The starting design was an 85-residue minibinder that lay with its second and third helices against an adenylate cyclase from Alphaproteobacteria, possibly a single domain of that enzyme. All the structures and binding outcomes here were computed, not measured.

The target sequence: MALEIERKFLLASDDWRKSVNETRHIRQGYLCNDERASLRVRIVDDEKAYLTIKSGKAAISRDEYEYAIPLEDGEELIAKCAGRLIEKTRHIIRQGHLAWEIDVFEDRNAGLVVAEIELDHPDQEFEHPDWLGEEVSGDGRYTNASLSQHPYHDWT

The starting binder: GKDDDDKEIEKLQKEFEKLTDELKDFKKKKKKDDDDEDDKILEFLYQISEMVRSQAAENGNDENVKEIMKILLRILKRRFKKLKQ

The two are predicted to dock like this:
């Protein structure tokens, strides 16, 4: 069983850009999405495809199962998600054994930038870099599942 | 038309049910000390098949759901066949 624990933040500045270790281009879509669980397809750098099930009850921690699939199958599934896709560039900043994932969204979510940190434990403390802004972990609008249905450009 | 789509979704649901039963039977036969990767793949296939069945029951006639079910069924069958080797 894989448990995913993460916290989400907005950015207070662009200073994080000088610290980036690597980037990945992500296209993803939700094949099934309800309050019990979600099924997602993700294409990374146009090279690798994954299916992910996230299940669980807590907003911060959920059971996660991820499996690599042939790129061709992933592209077929992505094509069925037209109009509900999320496209973003993920920037990774390593901080000890932890890593920040700073997503710069594109297309219908352009203008949105969100920082995420994946934790070992829900109450784990971690250093807050100066570029970190307001925590939005509890705001469901910022979830990728929600953004696929209600893109940032439609927020008023 | 739509009557044909309903029958095709029902057929796909039965295919997923059959796959779910086969996965459960395979898990029972693998009671020996297998590595964690095989257990994770099997659990993943089981979760996917159950999730798609549930979603199809709620959204039945969506053309995209039908096509997604076909693709997922193909992926799951291929992975299960490989797992049985």
């Amino acid at each position: 069983m894989a448990l995913e624990i993460e916290r989400k933040f907005l950015l207070a500045s662009d200073d994080w850009r000088k610290s980036v270790n690597e980037t990945r281009h992500i296209r993803q879509g939700y094949l099934c999405n309800d309050e019990r669980a979600s099924l997602r397809v993700r294409i990374v750098d146009d090279e690798k495809a994954y299916l992910t099930i996230k299940s669980g009850k807590a907003a911060i921690s959920r059971d996660e199962y991820e499996y690599a699939i042939p790129l061709e199958d992933g592209e077929e599934l992505i094509a069925k998600c037209a109009g509900r896709l999320i496209e973003k560039t993920r920037h990774i900043i390593r901080q000890g054994h932890l890593a920040w994932e700073i997503d710069v969204f594109e297309d219908r979510n352009a203008g949105l930038v969100v920082a995420e940190i994946e934790l070992d434990h829900p109450d784990q403390e971690f250093e807050h870099p100066d570029w970190l802004g307001e925590e939005v972990s509890g705001d469901g609008r910022y979830t990728n599942a929600s953004l696929s249905q209600h893109p940032y450009h439609d927020w008023t | 038309g739509k009557d044909d789509d309903d029958k095709e979704i029902e057929k796909l649901q039965k295919e997923f049910e059959k796959l779910t039963d086969e996965l459960k039977d395979f898990k029972k036969k693998k009671k020996k000390d297998d590595d964690d990767e095989d257990d994770k793949i099997l659990e993943f296939l089981y979760q996917i098949s159950e999730m798609v069945r549930s979603q199809a029951a709620e959204n039945g006639n969506d053309e995209n759901v039908k096509e997604i079910m076909k693709i997922l069924l193909r992926i799951l069958k291929r992975r299960f066949k490989k797992l049985k080797q």

The binder's helix 2 rested on strands of the target, with Phe44, Ile48 and Met51 covering a hydrophobic patch that included the target's Leu39, Leu51, Ile53, Tyr65 and Tyr67. Helix 3 set Ile68, Ile71, Leu72 and Ile75 against a neighbouring surface around the target's Leu77, while its Arg74 and Arg78 formed salt bridges with the target's Asp73. A script chose the mutations, and each design was compared with the best so far, the baseline.

The first design combined Ile9→Ala with Met51→Ala, and it ranked higher. Position 9, in helix 1, had no lasting contact with the target either way. Met51 had covered the target's Ala37, Ser38, Leu39 and Ile53, whereas alanine only grazed Cys32 and Ile53, and the binder's Gln47 now reached Ile53. Perhaps the smaller side chain let helix 2 settle more comfortably, though the two mutations were not separated. Both entered the baseline.

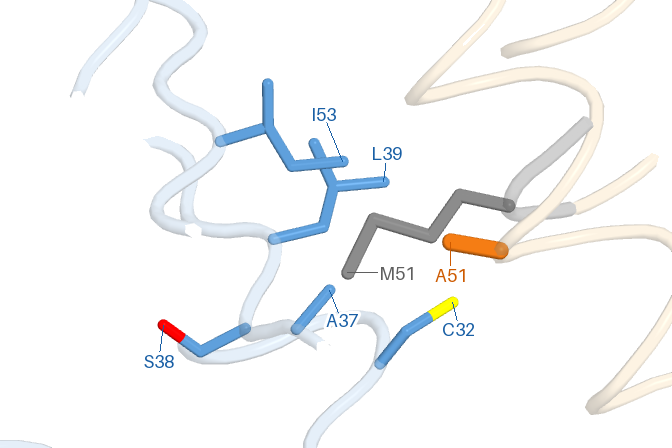
Met51→Ala beside the target's Cys32, Ala37, Ser38, Leu39 and Ile53, with the old side chain gray, the new one orange and target residues blue. Throughout, dashed lines are the polar contacts of just the one model drawn; a bond that most other predictions lack is treated as absent in the text.

With Phe44→Tyr and Arg74→Asn, the design ranked far lower and could not be placed reliably on the target. Phe44 had sat among the target's Leu51, Ile53, Tyr65 and Tyr67, where an added hydroxyl might be costly to bury. Arg74 had paired with the target's Asp73 and Glu76, which a neutral asparagine cannot do by charge. Either change could have been responsible.

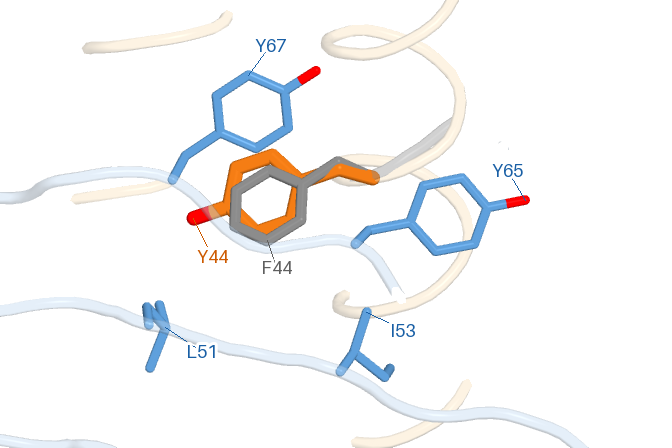
Phe44→Tyr, laid onto the earlier design's pose, with the target's Leu51, Ile53, Tyr65 and Tyr67.

Ala51→Gly together with Asn64→Gln was predicted to bind much worse. Glycine gave up alanine's light contacts and may have loosened helix 2, and the binder's Gln47 came away from the target's Ile53. In helix 3, Asn64 had both leaned on the target's Lys80 and hydrogen-bonded to its backbone; the longer glutamine merely brushed that residue.

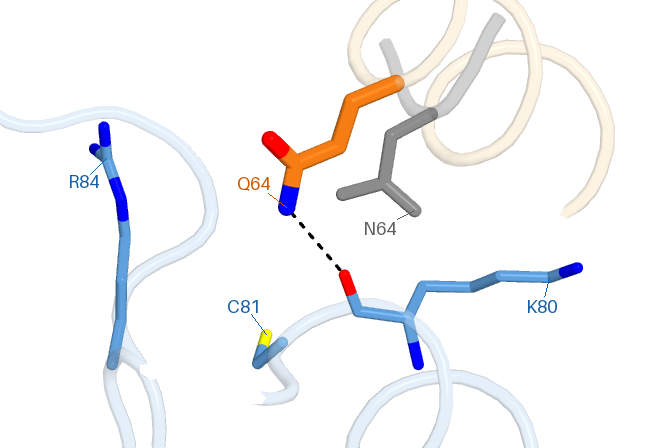
Asn64→Gln near the target's Lys80, Cys81 and Arg84.

Asn64→His, on its own, ranked lower. Histidine kept the hydrogen bond to the backbone of the target's Lys80 but lost the packing against it. That suggested the fit of the compact asparagine mattered, as well as its hydrogen bond.

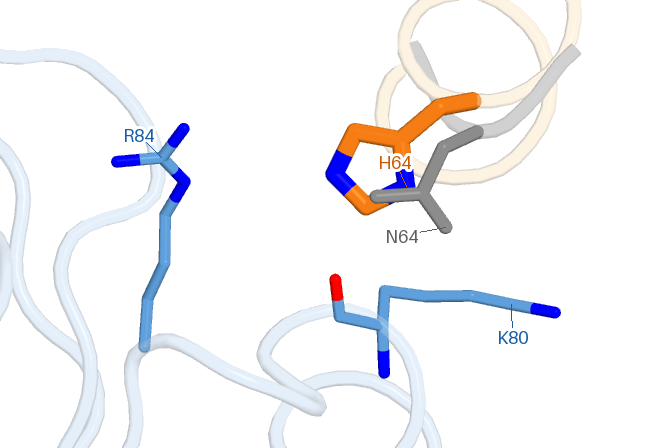
Asn64→His near the target's Lys80 and Arg84.

Asp38→Glu and Lys40→Arg left the ranking about where it was. Both kept their charge and lay at the margin of the interface in helix 2. Position 38 stayed clear of the target, and arginine skimmed the target's Tyr65 and Tyr67 just as lysine had. Neither was retained.

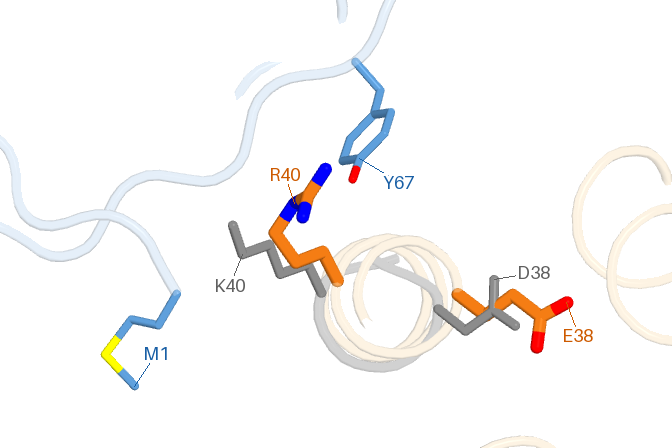
Lys40→Arg and Asp38→Glu with the target's Met1 and Tyr67.

The design with Glu43→Gly and Asn64→Ile ranked far below the baseline. Glu43 had rested on the target's Tyr65, and glycine offered neither that contact nor much support for a helix. Isoleucine still lay against the target's Lys80, but its side chain could not make asparagine's hydrogen bond. The binder's Gln47 also left the target's Ile53, so there were several plausible causes.

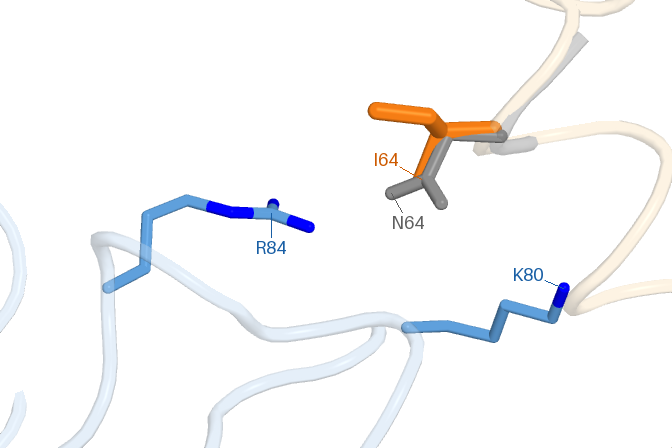
Asn64→Ile near the target's Lys80 and Arg84.

For Ile41→Tyr with Glu43→Lys, predicted binding was much worse. Here the contacts gave little explanation. Tyrosine still lay on the target's Tyr67, and lysine kept the packing on Tyr65 and even added a hydrogen bond to it. The extra bulk or the reversed charge might have been at fault, but a new hydrogen bond evidently did not guarantee a better design.

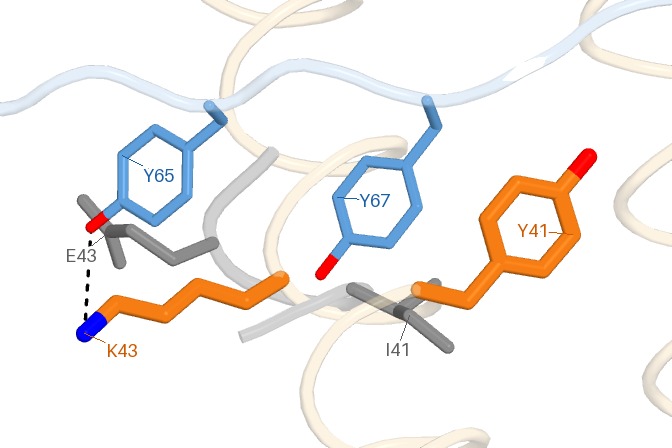
Glu43→Lys and Ile41→Tyr with the target's Tyr65 and Tyr67.

Lys40→Asp made essentially no difference to the ranking. Lysine had only skimmed the target's two tyrosines, and aspartate skimmed Tyr65 alone. Since even a reversal of charge was tolerated, this side chain probably contributed little. The baseline kept its lysine.

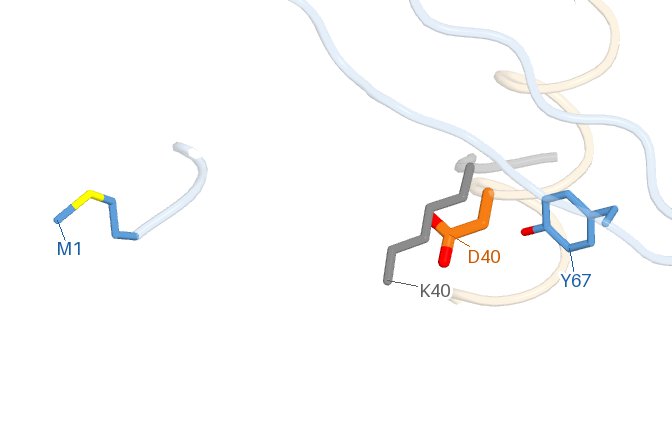
Lys40→Asp with the target's Met1 and Tyr67.

Ile48→Val was predicted to bind better. Isoleucine had contacted the target's Leu39, Leu51 and Ile53; valine, one carbon smaller, kept Leu39 and Ile53 and let go of Leu51. The gain came with no new contact, so a reasonable inference is that this hydrophobic spot had been a little crowded. Val48 joined the baseline.

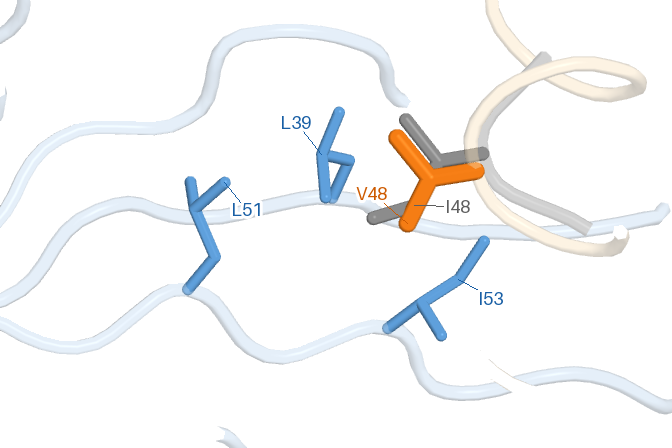
Ile48→Val against the target's Leu39, Leu51 and Ile53.

Pairing Lys40→Leu with Ile71→His gave a design that ranked far lower, with no trustworthy binding arrangement. Ile71 had fitted against the target's Glu76, Leu77 and Lys80, where a polar ring might sit poorly on the leucine and the hydrocarbon stems of its neighbours. The earlier tolerance at position 40 made histidine the likelier cause, although that was not tested separately.

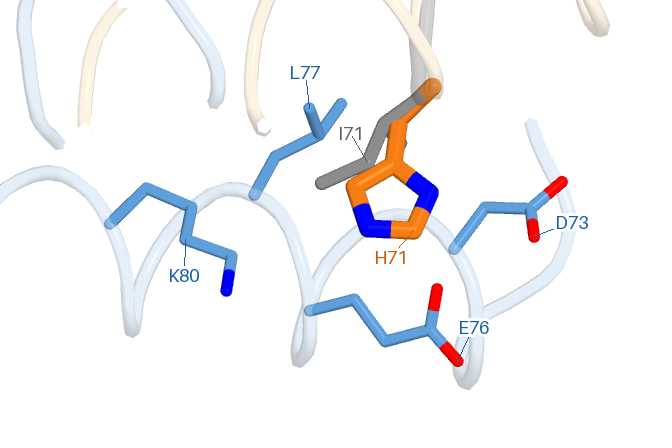
Ile71→His with the target's Asp73, Glu76, Leu77 and Lys80.

Glu43→Asp plus Val48→Ala was predicted to bind far worse. The shorter aspartate no longer held the target's Tyr65, and alanine kept Leu39 but lost Ile53. Elsewhere, the binder's Gln47 lost its packing on Ile53 and Tyr65, and its Leu72 left the target's Leu31. The binder's Gln55 gained packing and a hydrogen bond at the target's Asn33, apparently too little to compensate. Trimming may have gone too far at either position.

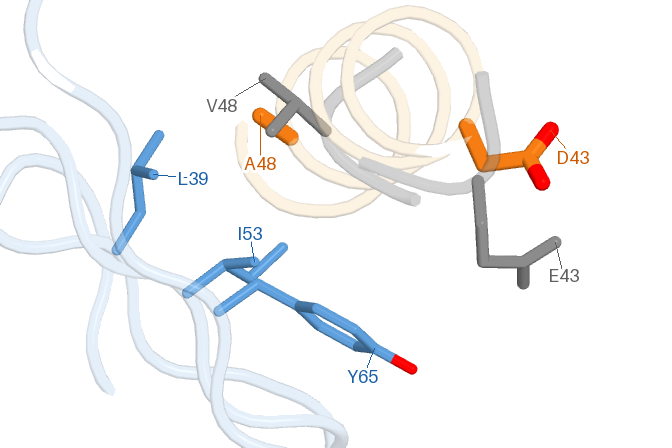
Val48→Ala and Glu43→Asp with the target's Leu39, Ile53 and Tyr65.

Ile41→Leu and Arg79→Lys together ranked above the baseline. Leucine preserved the packing on the target's Tyr67, and its backbone now hydrogen-bonded to that residue. Arg79 had touched Tyr67 in the starting design but had no persistent contact by this stage, whereas lysine reached the backbone of the target's Ala68. The pair may have secured both helices to this stretch of strand, though neither mutation could be credited alone. Both were carried forward.

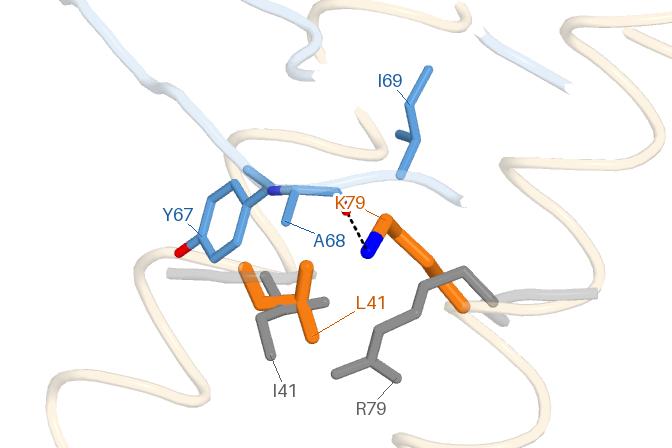
Ile41→Leu and Arg79→Lys beside the target's Tyr67, Ala68 and Ile69.

Gln47→Met was predicted to bind about equally well. Glutamine had lain on the target's Ile53 and Tyr65 and hydrogen-bonded to Ser55, while methionine packed against all three. Nonpolar contact seemed to make up for the lost hydrogen bond, and the glutamine stayed.

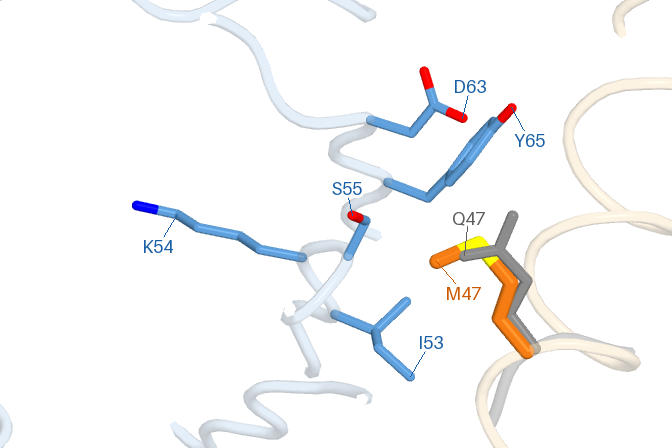
Gln47→Met with the target's Ile53, Lys54, Ser55, Asp63 and Tyr65.

After Glu67→Asp, in helix 3, the ranking was much the same. Aspartate kept glutamate's contact with the target's Lys80 and added a salt bridge. Ion pairs exposed to water often yield little, which may be why this one brought no gain. It was not adopted.

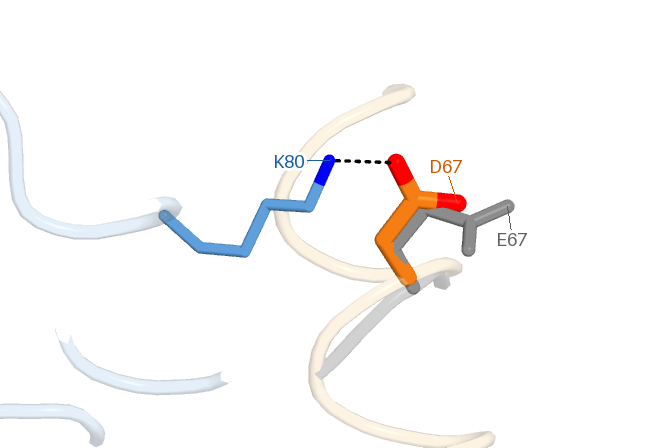
Glu67→Asp next to the target's Lys80.

Glu43→Gln ranked level with the baseline and was set aside. Glutamine has glutamate's length without its charge, and it rested on the target's Tyr65 in the same way. The negative charge therefore seemed dispensable, while reach may have mattered.

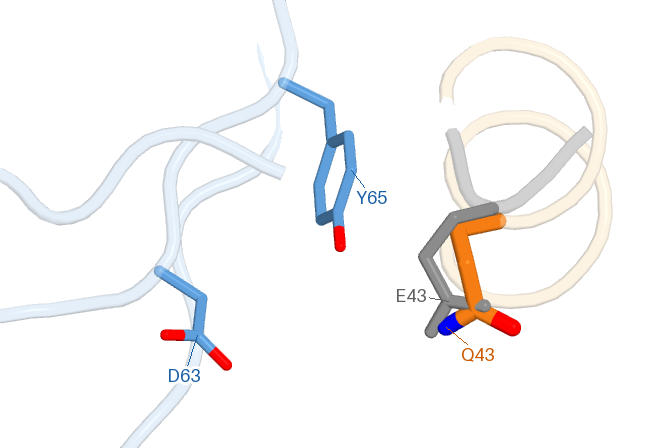
Glu43→Gln with the target's Asp63 and Tyr65.

The combination of Phe44→Val and Ile71→Asn ranked much lower, and its position on the target was uncertain. Valine was probably too small to replace the ring among the target's Leu51, Ile53, Tyr65 and Tyr67. Asparagine put a polar amide where isoleucine had covered the target's Glu76 and Leu77. Both helices may thus have lost a hydrophobic anchor at once.

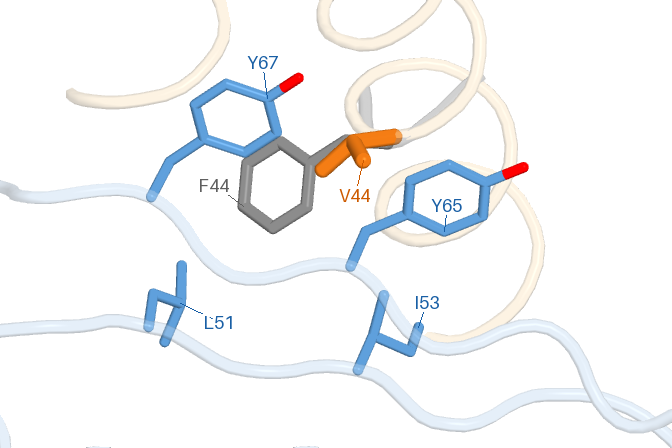
Phe44→Val, laid onto the earlier design's pose, with the target's Leu51, Ile53, Tyr65 and Tyr67.

Phe44→Leu alone was predicted to bind far worse. Leucine held on to the target's Tyr67 but lost Leu51, Ile53 and Tyr65, and a new hydrogen bond from the backbone of the binder's Lys40 to Tyr67 did not offset this. Being hydrophobic was apparently not enough; the site seemed to need phenylalanine's broad, nonpolar ring.

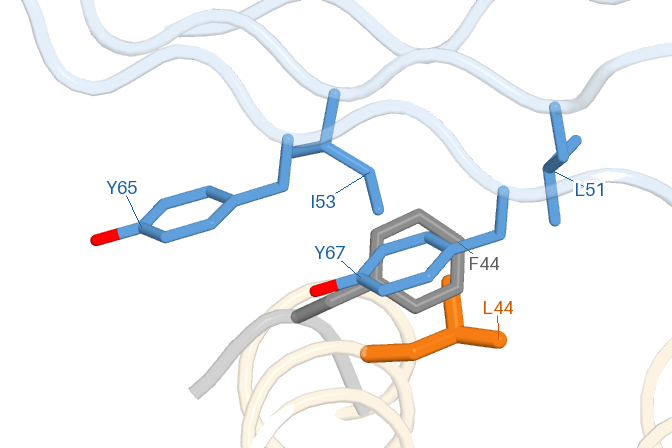
Phe44→Leu with the target's Leu51, Ile53, Tyr65 and Tyr67.

The best design overall therefore carried Ile9→Ala, Ile41→Leu, Ile48→Val, Met51→Ala and Arg79→Lys. It ranked far higher than the start, and its interface was predicted with confidence.

Its sequence: GKDDDDKEAEKLQKEFEKLTDELKDFKKKKKKDDDDEDDKLLEFLYQVSEAVRSQAAENGNDENVKEIMKILLRILKRKFKKLKQ

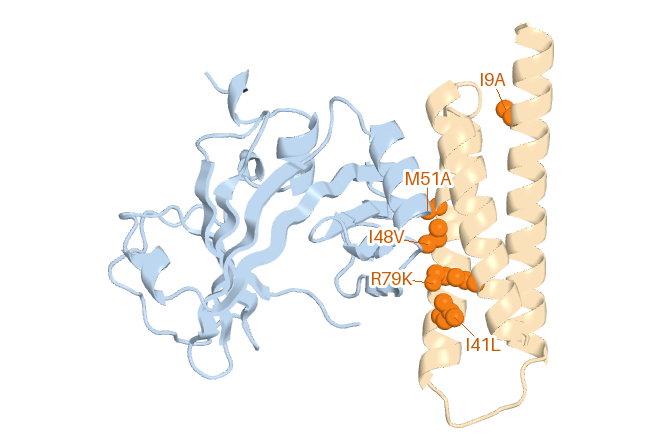
The whole final complex, with the target pale blue, the binder pale orange and the side chains that differ from the start as orange spheres.

So what did this target want? On the binder's helix 2, the predictions favored phenylalanine at 44, spanning the target's hydrophobic strands, with modest side chains further along: valine at 48 and, as part of a pair, alanine at 51. Position 43 accepted glutamate or glutamine against the target's Tyr65, position 47 took glutamine or methionine, and position 40 tolerated either charge. Leu41 and Lys79, introduced together, were favored beside the target's Tyr67 and Ala68.

On helix 3, the best design kept hydrophobic Ile68, Ile71, Leu72 and Ile75, with Arg74 and Arg78 facing the target's acidic residues, although none of these was tested alone. Asparagine was preferred at 64, even though it was not among the final model's main contacts. The predictions argued most directly against leucine at 44 and histidine at 64. Paired mutations also cautioned against tyrosine or valine at 44, polar residues at 71, glycine in helix 2, and shortening 43 and 48 together. Overall, the predictions favored side chains sized to fit the surface, and an extra hydrogen bond or salt bridge was no assurance of a gain.